# Mutating a nanobody against a bacterial DUF2442 protein

The starting design was a 116-residue nanobody (VHH) set against a bacterial DUF2442 domain-containing protein.

Target sequence: MKFHKVKDVSALSNLRLNIQFTNGTTKIYDVAPLMQRFSVFKILGDEALFRDVKVEQGGYGIVWNDDLDLSCDEL

Starting nanobody: EVQLQASGGGLVQAGGSLRLSCAASRSISSMNRLGWYRQAPGKQRELVASIVRSGDLNYPDSVKGRFAISRDNAENTVYLQMNSLKPEDTAVYYCNTSVSFEGRFWGQGTQVTVSS

Folding the sequences together gives this model.
């Protein structure tokens, strides 16, 4: 299975993310199902936190805070 | 939940070496990322080394060529070898993991002090 590093991430409406990968492809990722399945993601209901998403240093994932991320394997 | 125990810090003269260890309470072979971060007084915490499940390594330019991350899956331990240490490397060093759909977990810090 092949993954690509994240180049850029931006928050969209309705708990979605626009993710650009280093290989030039993009993906719209819906976070809402994760919030239903995993309690650790429920804090993303705070819109300010959700929008403060950043590419993890090194590009191996995206990060909202010290405790919450998603890795390239999960995107 | 993952518990991480960092150790190996101390006082060392500039130009010296230290090796930090981080023991994990779960198998590290299944973790998405394993990393070392540091935080100096008055500064933000910064990544100094990471290794992902595939074995890919990442280092910022400030430590590249001087620091090396490694892992021992059988011992559930991550290491940071720090060579050619400089006073600017003085910081509390933390190990960290990222686990699928569980988030990020942090060890307690270990102080590294590099004297001139």
């Amino acid at each position: 299975m092949k993954f690509h590093k994240v180049k850029d991430v931006s928050a969209l409406s309705n708990l979605r993310l626009n993710i650009q990968f280093t290989n030039g492809t993009t993906k719209i990722y819906d976070v809402a199902p994760l919030m239903q399945r995993f309690s650790v993601f429920k804090i993303l209901g705070d819109e300010a936190l959700f929008r403060d998403v950043k590419v993890e240093q090194g590009g191996y994932g995206i990060v909202w805070n010290d405790d919450l991320d998603l890795s390239c394997d999960e995107l | 939940e993952v518990q991480l125990q960092a150790s190996g810090g101390g006082l060392v003269q500039a130009g010296g070496s230290l090796r930090l260890s981080c023991a994990a309470s779960r198998s590290i072979s299944s973790m998405n990322r394993l990393g070392w971060y540091r935080q100096a007084p008055g500064k933000q915490r910064e990544l100094v080394a990471s290794i992902v499940r595939s074995g890919d390594l990442n280092y910022p330019d400030s430590v590249k060529g001087r620091f090396a991350i490694s892992r021992d899956n059988a011992e559930n331990t991550v290491y940071l070898q720090m060579n050619s240490l400089k006073p600017e490397d003085t910081a509390v060093y933390y190990c960290n993991t990222s686990v699928s759909f569980e988030g990020r977990f942090w060890g307690q810090g270990t102080q590294v002090t590099v004297s001139s």

All structures and binding effects described here were computed, not measured. Residues are numbered sequentially along each chain, not by an antibody scheme.

The nanobody sat on a largely acidic surface. In CDR1, its R33 formed a salt bridge with target D69, while in CDR2 its V52, D56 and N58 gathered around target Y60. In CDR3, S98 and S100 made hydrogen bonds, F101 rested on a hydrophobic patch, and R104 lay along the target between V63 and D69. Framework residues R45, L47 and W106 also took part. Each mutant was built from and compared with the incumbent, the best design up to that point.

## 1. R33K

Predicted binding was weaker with R33K. The CDR1 arginine had lain against target E56 and Y60, paired with D69, and hydrogen-bonded to S71 and the Y60 backbone. Lysine engaged only target E56, through packing and a salt bridge. Positive charge alone was apparently insufficient, perhaps because arginine's broad guanidinium group can serve several partners at once.

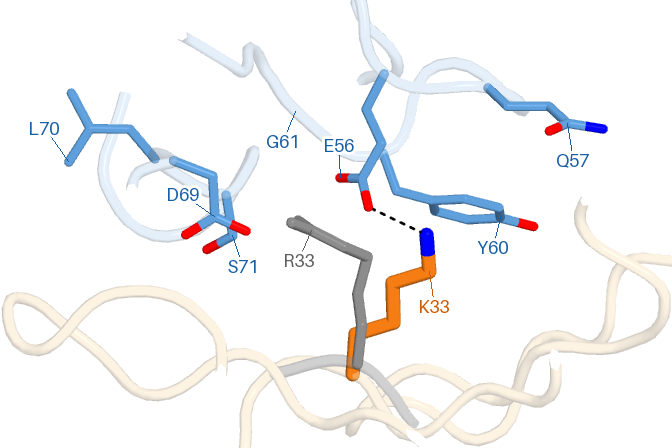
R33K, with the old side chain in gray, the new one in orange, and target residues including E56, Y60, D69 and S71 in blue. Each close-up shows one of several predicted models, with close polar atoms joined by dashes; a bond that most other predictions lack is treated as absent in the text.

## 2. R33N/S100V

The R33N/S100V mutant underperformed badly in silico. It could not be placed reliably on the target, so its contacts were unknown. Asparagine lacks the reach and charge that binder R33 had brought to target D69, and valine lacks the hydroxyl that binder S100 could offer target E74. Either loss, or both, could have been responsible.

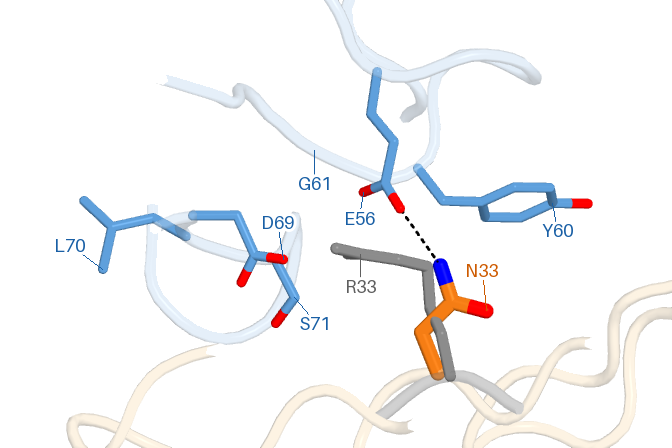
The R33N mutation, shown with target E56, Y60, D69 and S71.

## 3. R104K

R104K lowered predicted affinity. In CDR3, lysine kept the backbone-to-backbone hydrogen bond with target D67 and found a salt bridge with E56, but gave up arginine's contact with V63 and its bond to the N65 backbone. Binder R33 and S100 lost hydrogen bonds too. Arginine's shape and hydrogen bonding again seemed to matter beyond its charge.

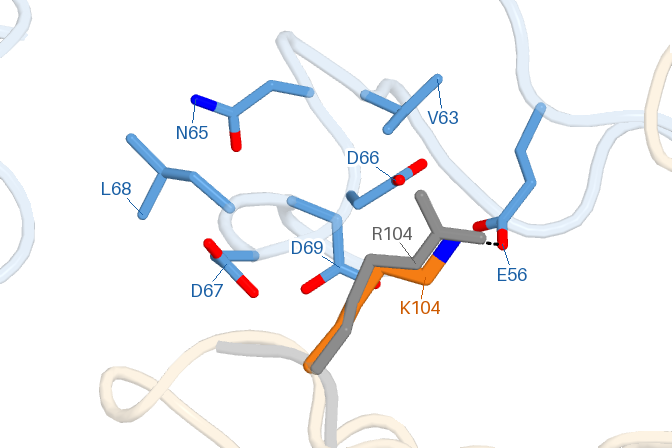
R104K beside target E56, V63 and the stretch from N65 to D69.

## 4. V52I

Predicted binding was essentially unchanged by V52I. The CDR2 valine had touched target Y60, and isoleucine, one carbon larger, reached target F3 as well. The extra hydrophobic contact brought no clear benefit, and the starting design remained the incumbent.

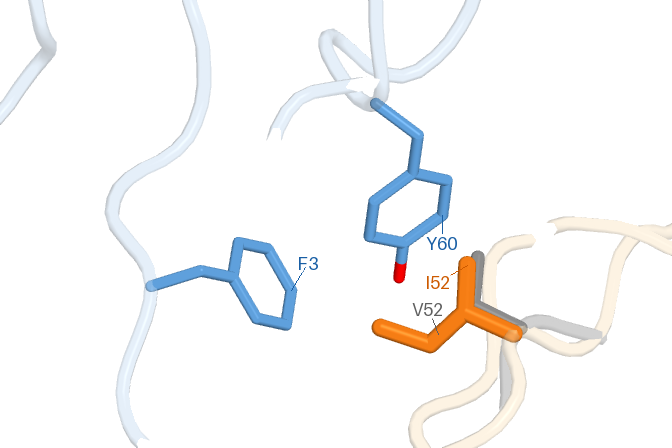
V52I next to target F3 and Y60.

## 5. N58D/S98Y

With N58D/S98Y, predicted binding was greatly reduced, and no dependable arrangement of the complex emerged. Binder N58 had rested on target Y60, while binder S98 had hydrogen-bonded to D69 and S71 on a target strand. Tyrosine may have been too bulky for the serine's place, and aspartate added negative charge against an acidic partner. The two effects could not be separated.

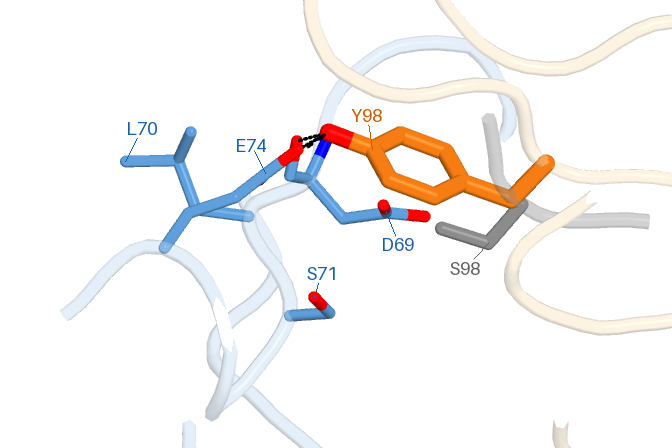
S98Y with target D69, L70, S71 and E74.

## 6. S98R

S98R made predicted binding far weaker. The nanobody's position became too uncertain to say what replaced the serine's bonds to target D69 and S71. Arginine might seem a natural partner for nearby target D69 and E74, so the result suggested that limited room outweighed charge complementarity here.

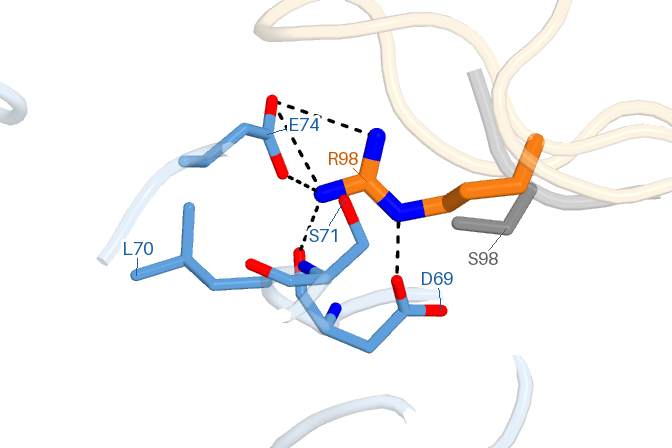
S98R alongside target D69, S71 and E74.

## 7. R33Q/S100T

The modelled interaction got weaker with R33Q/S100T. Binder Q33 hydrogen-bonded to target E56 but reproduced none of arginine's contacts with Y60, D69 or S71. Binder T100 leaned on target E74 without the serine's hydrogen bond. New salt bridges from binder R104 to target E56 and D69 did not compensate. The result resembled that of R33K, although the threonine may have contributed.

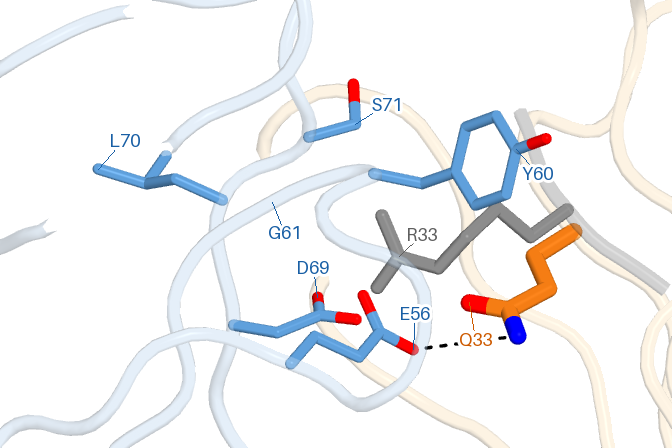
R33Q among target E56, Y60, D69 and S71.

## 8. V52I/L57M

V52I/L57M outperformed the incumbent in silico, and both mutations were carried forward. Binder I52 again touched target F3 and Y60. Where binder L57 had only grazed Y60, M57 made a backbone hydrogen bond to it. Elsewhere in CDR2, S50 settled against target Y60, D56 hydrogen-bonded to it, and N58 bonded to target K5.

Since V52I alone had been neutral, the gain probably came from L57M or from the combination. The new bond used the main chain, so methionine may have acted by changing how CDR2 was seated.

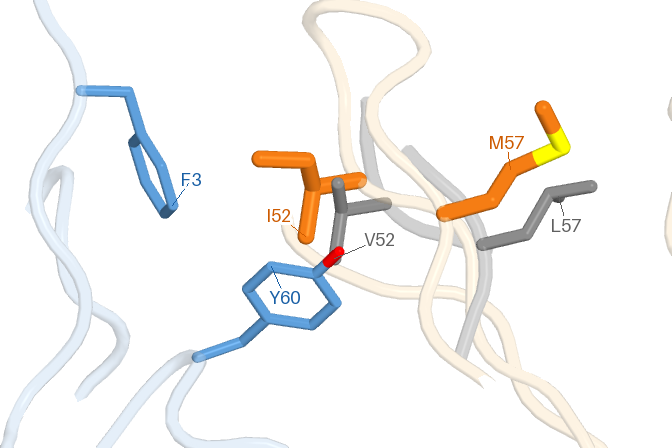
V52I/L57M with target F3 and Y60.

## 9. R33A/I52V

Predicted affinity was much lower for R33A/I52V. Binder R33 had been forming salt bridges with target E56 and D69 and hydrogen bonds with Y60 and S71, whereas alanine held no consistent contact. Binder V52 kept target Y60 but lost F3, and binder S50 and D56 gave up contacts with Y60. Given the earlier indifference at position 52, removing the arginine was the likelier cause, though this mutant did not isolate it.

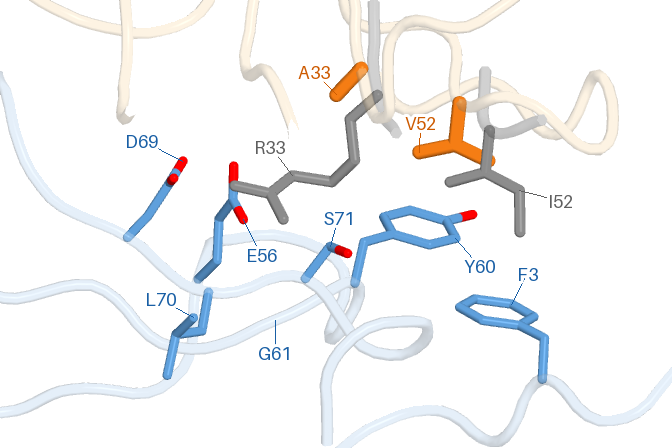
R33A/I52V with target residues including F3, E56, Y60 and D69.

## 10. N32K/R104Y

N32K/R104Y sharply reduced predicted binding and left no trustworthy model of the complex. In CDR1, N32 had packed against and hydrogen-bonded to target S71. Binder R104 had paired with target E56 and lain along the N65 to D69 region. Tyrosine cannot supply a positive charge to that acidic stretch, and lysine may have crowded the site at target S71, but neither mutation was tested alone.

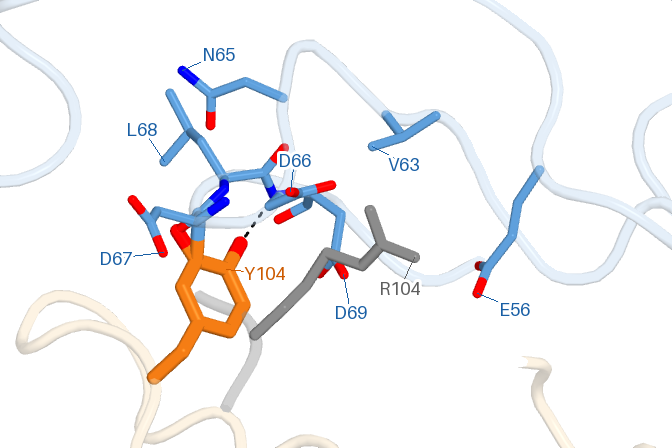
R104Y near target E56, V63, N65, D66, D67 and D69.

## 11. N58Y

Predicted binding was stronger with N58Y, and this mutant became the incumbent. The CDR2 asparagine had touched target G58 and Y60 and hydrogen-bonded to K5 and Y60. Tyrosine gave up those bonds but spread across target Q57, G58 and Y60 and hydrogen-bonded to Q57. A flat ring plausibly suited this loop, where glycine leaves the backbone exposed. The gain came despite losses elsewhere, including the bond from binder L47 to target Q57.

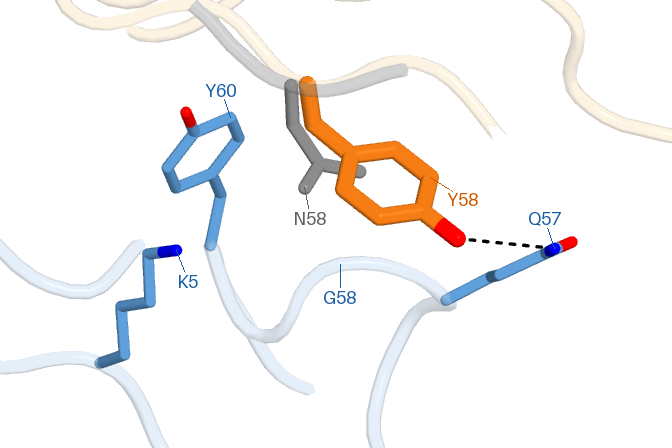
N58Y with target K5, Q57, G58 and Y60.

## 12. Y58S

Y58S underperformed the incumbent in silico. Serine stayed in contact with target Y60 but lost Q57 and G58. Binder L47 recovered its bond to target Q57, and binder R104 its salt bridge with target E56, without making up the difference. This supported the idea that the ring's coverage of the loop mattered.

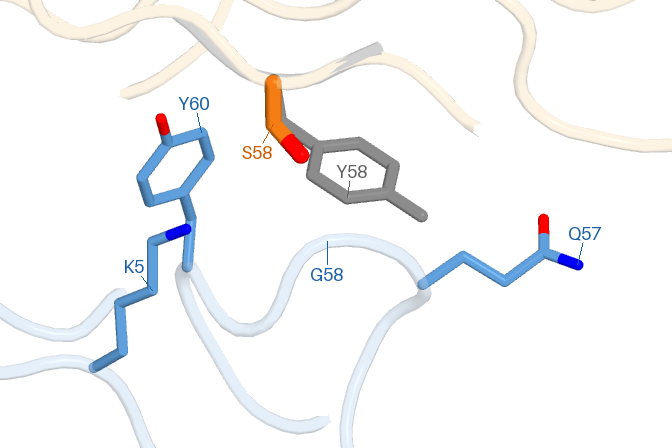
Y58S beside target K5, Q57, G58 and Y60.

## 13. S98E

The modelled interaction got much weaker with S98E. The serine's hydrogen bonds to target D69 and S71 disappeared, and glutamate brought its negative charge close to target D69 and E74. Binder R104 also lost its hold on target V63 and N65. Repulsion probably added to the problem of size suggested by the other substitutions here.

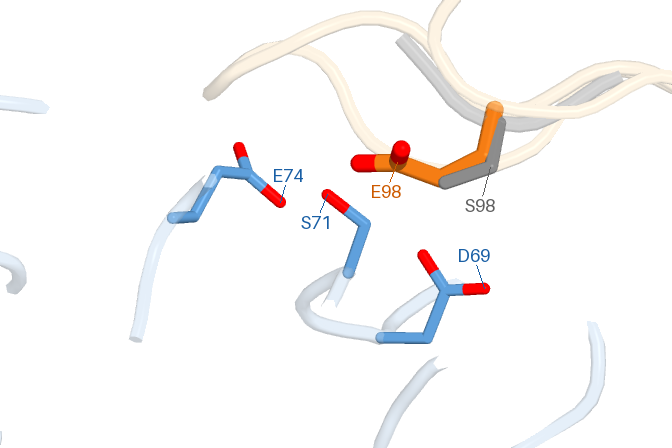
S98E with target D69, S71 and E74.

## 14. R53T

R53T left predicted affinity about where it was and was not kept. The CDR2 arginine's salt bridge with target D73 gave way to a marginal contact from threonine. Meanwhile, binder N32 gained a hydrogen bond to target D73, and binder S100 one to target E74. Either the salt bridge contributed little or these bonds offset its loss.

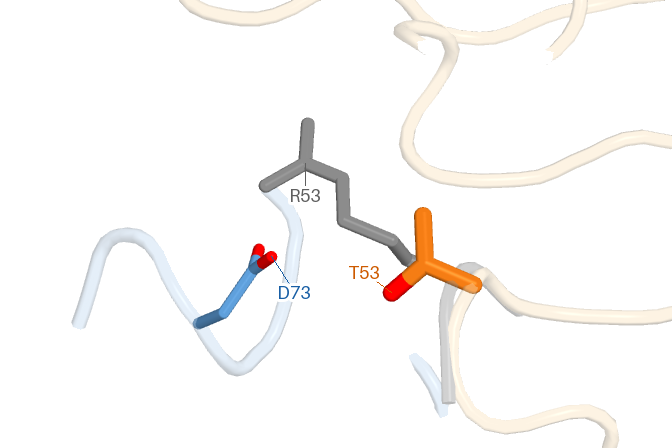
R53T next to target D73.

## 15. F101H

Predicted binding improved with F101H, which was carried forward. The CDR3 phenylalanine had contacted target L34, F38, F41 and E74, with a backbone hydrogen bond to E74, while histidine touched only F38. Elsewhere, binder N32 bonded to target D73, binder S100 bonded to target E74, and binder R104 formed a salt bridge with target D69.

A smaller, more polar ring may have let the nanobody settle against these acidic residues. The contacts did not fully explain the gain, however, since much hydrophobic packing was lost.

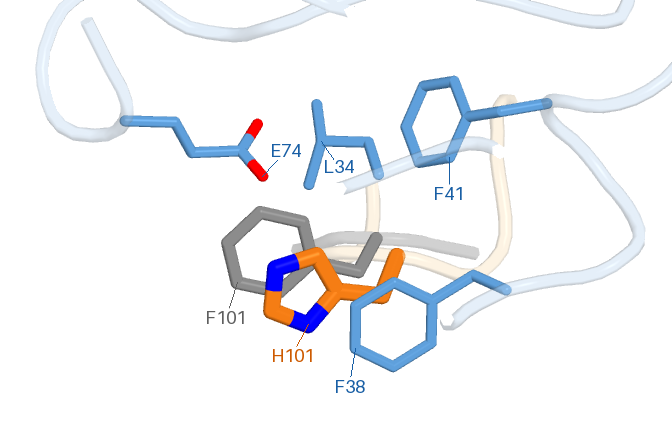
F101H with target L34, F38, F41 and E74.

## 16. S98N

Predicted affinity was lower with S98N. Asparagine kept the hydrogen bonds to target D69 and S71 and added one to E74. Around it, however, binder S100 lost its bond to target E74, binder R104 lost its bond to the target N65 backbone, and binder N32 switched from target D73 to S71. Even a modestly larger side chain seemed to gain contacts at its neighbours' expense.

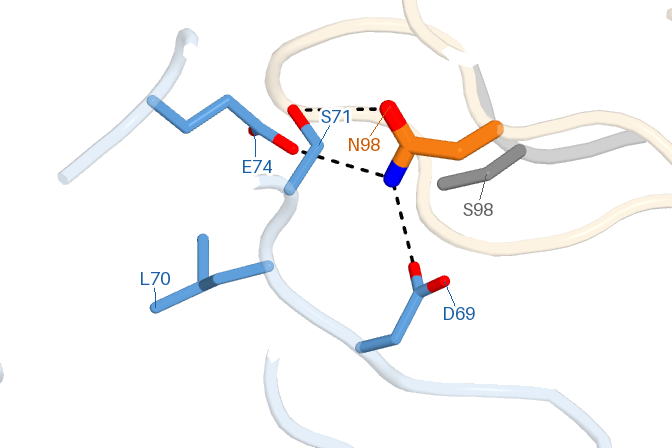
S98N alongside target D69, L70, S71 and E74.

## 17. I52V

I52V made no clear difference to predicted binding, so isoleucine stayed. In this background, valine touched both target F3 and Y60, as isoleucine had, and some hydrogen bonds shifted elsewhere with little net effect. This pointed further to L57M as the useful part of V52I/L57M.

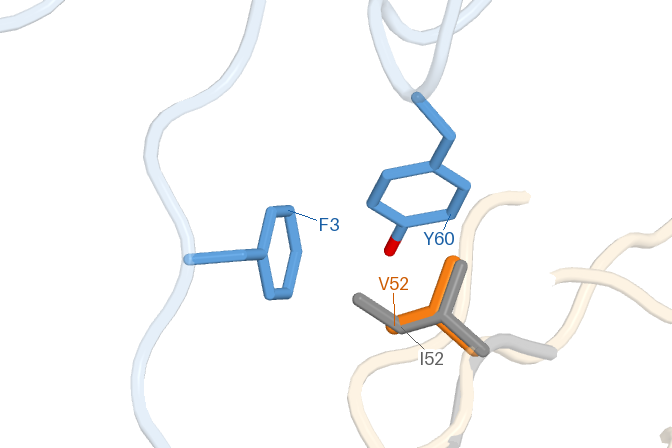
I52V beside target F3 and Y60.

## The final design

The best design was V52I/L57M/N58Y/F101H. Its predicted binding was far stronger than that of the starting nanobody, and its interface was modelled with confidence.

Final sequence: EVQLQASGGGLVQAGGSLRLSCAASRSISSMNRLGWYRQAPGKQRELVASIIRSGDMYYPDSVKGRFAISRDNAENTVYLQMNSLKPEDTAVYYCNTSVSHEGRFWGQGTQVTVSS

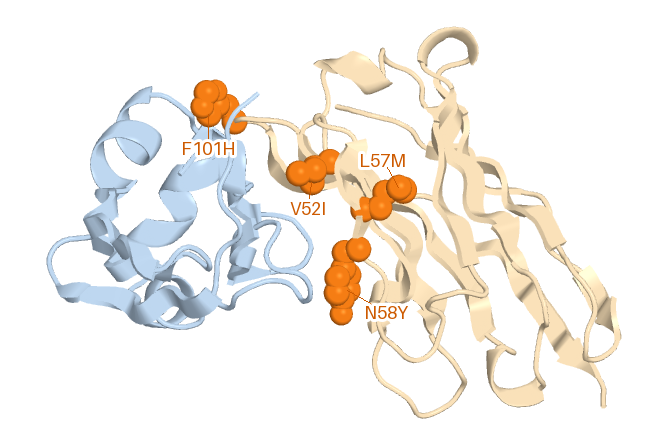
The final complex, with the target in pale blue, the nanobody in pale orange, and the side chains from V52I/L57M/N58Y/F101H as orange spheres.

## What this target wants from a binder

The predictions favored arginine at binder positions 33 and 104, facing the acidic surface formed by target E56, D66, D67 and D69. Lysine was an inadequate substitute at either. At binder position 98 they favored a small, neutral serine bonded to target D69 and S71. Every larger residue tried there came with weaker predicted binding, and either charge was very costly.

Around target Q57, G58 and Y60, the predictions favored close CDR2 packing, with tyrosine at binder position 58 and methionine at 57. Histidine was preferred to phenylalanine at binder position 101. There was more freedom at binder position 52, which accepted valine or isoleucine, and at 53, which accepted arginine or threonine.

The predictions argued against replacing binder R33 or R104, enlarging S98, or trading the ring of Y58 for a small side chain. They also cautioned against judging a residue by its own contacts alone, since a local gain could accompany losses across the rest of the interface.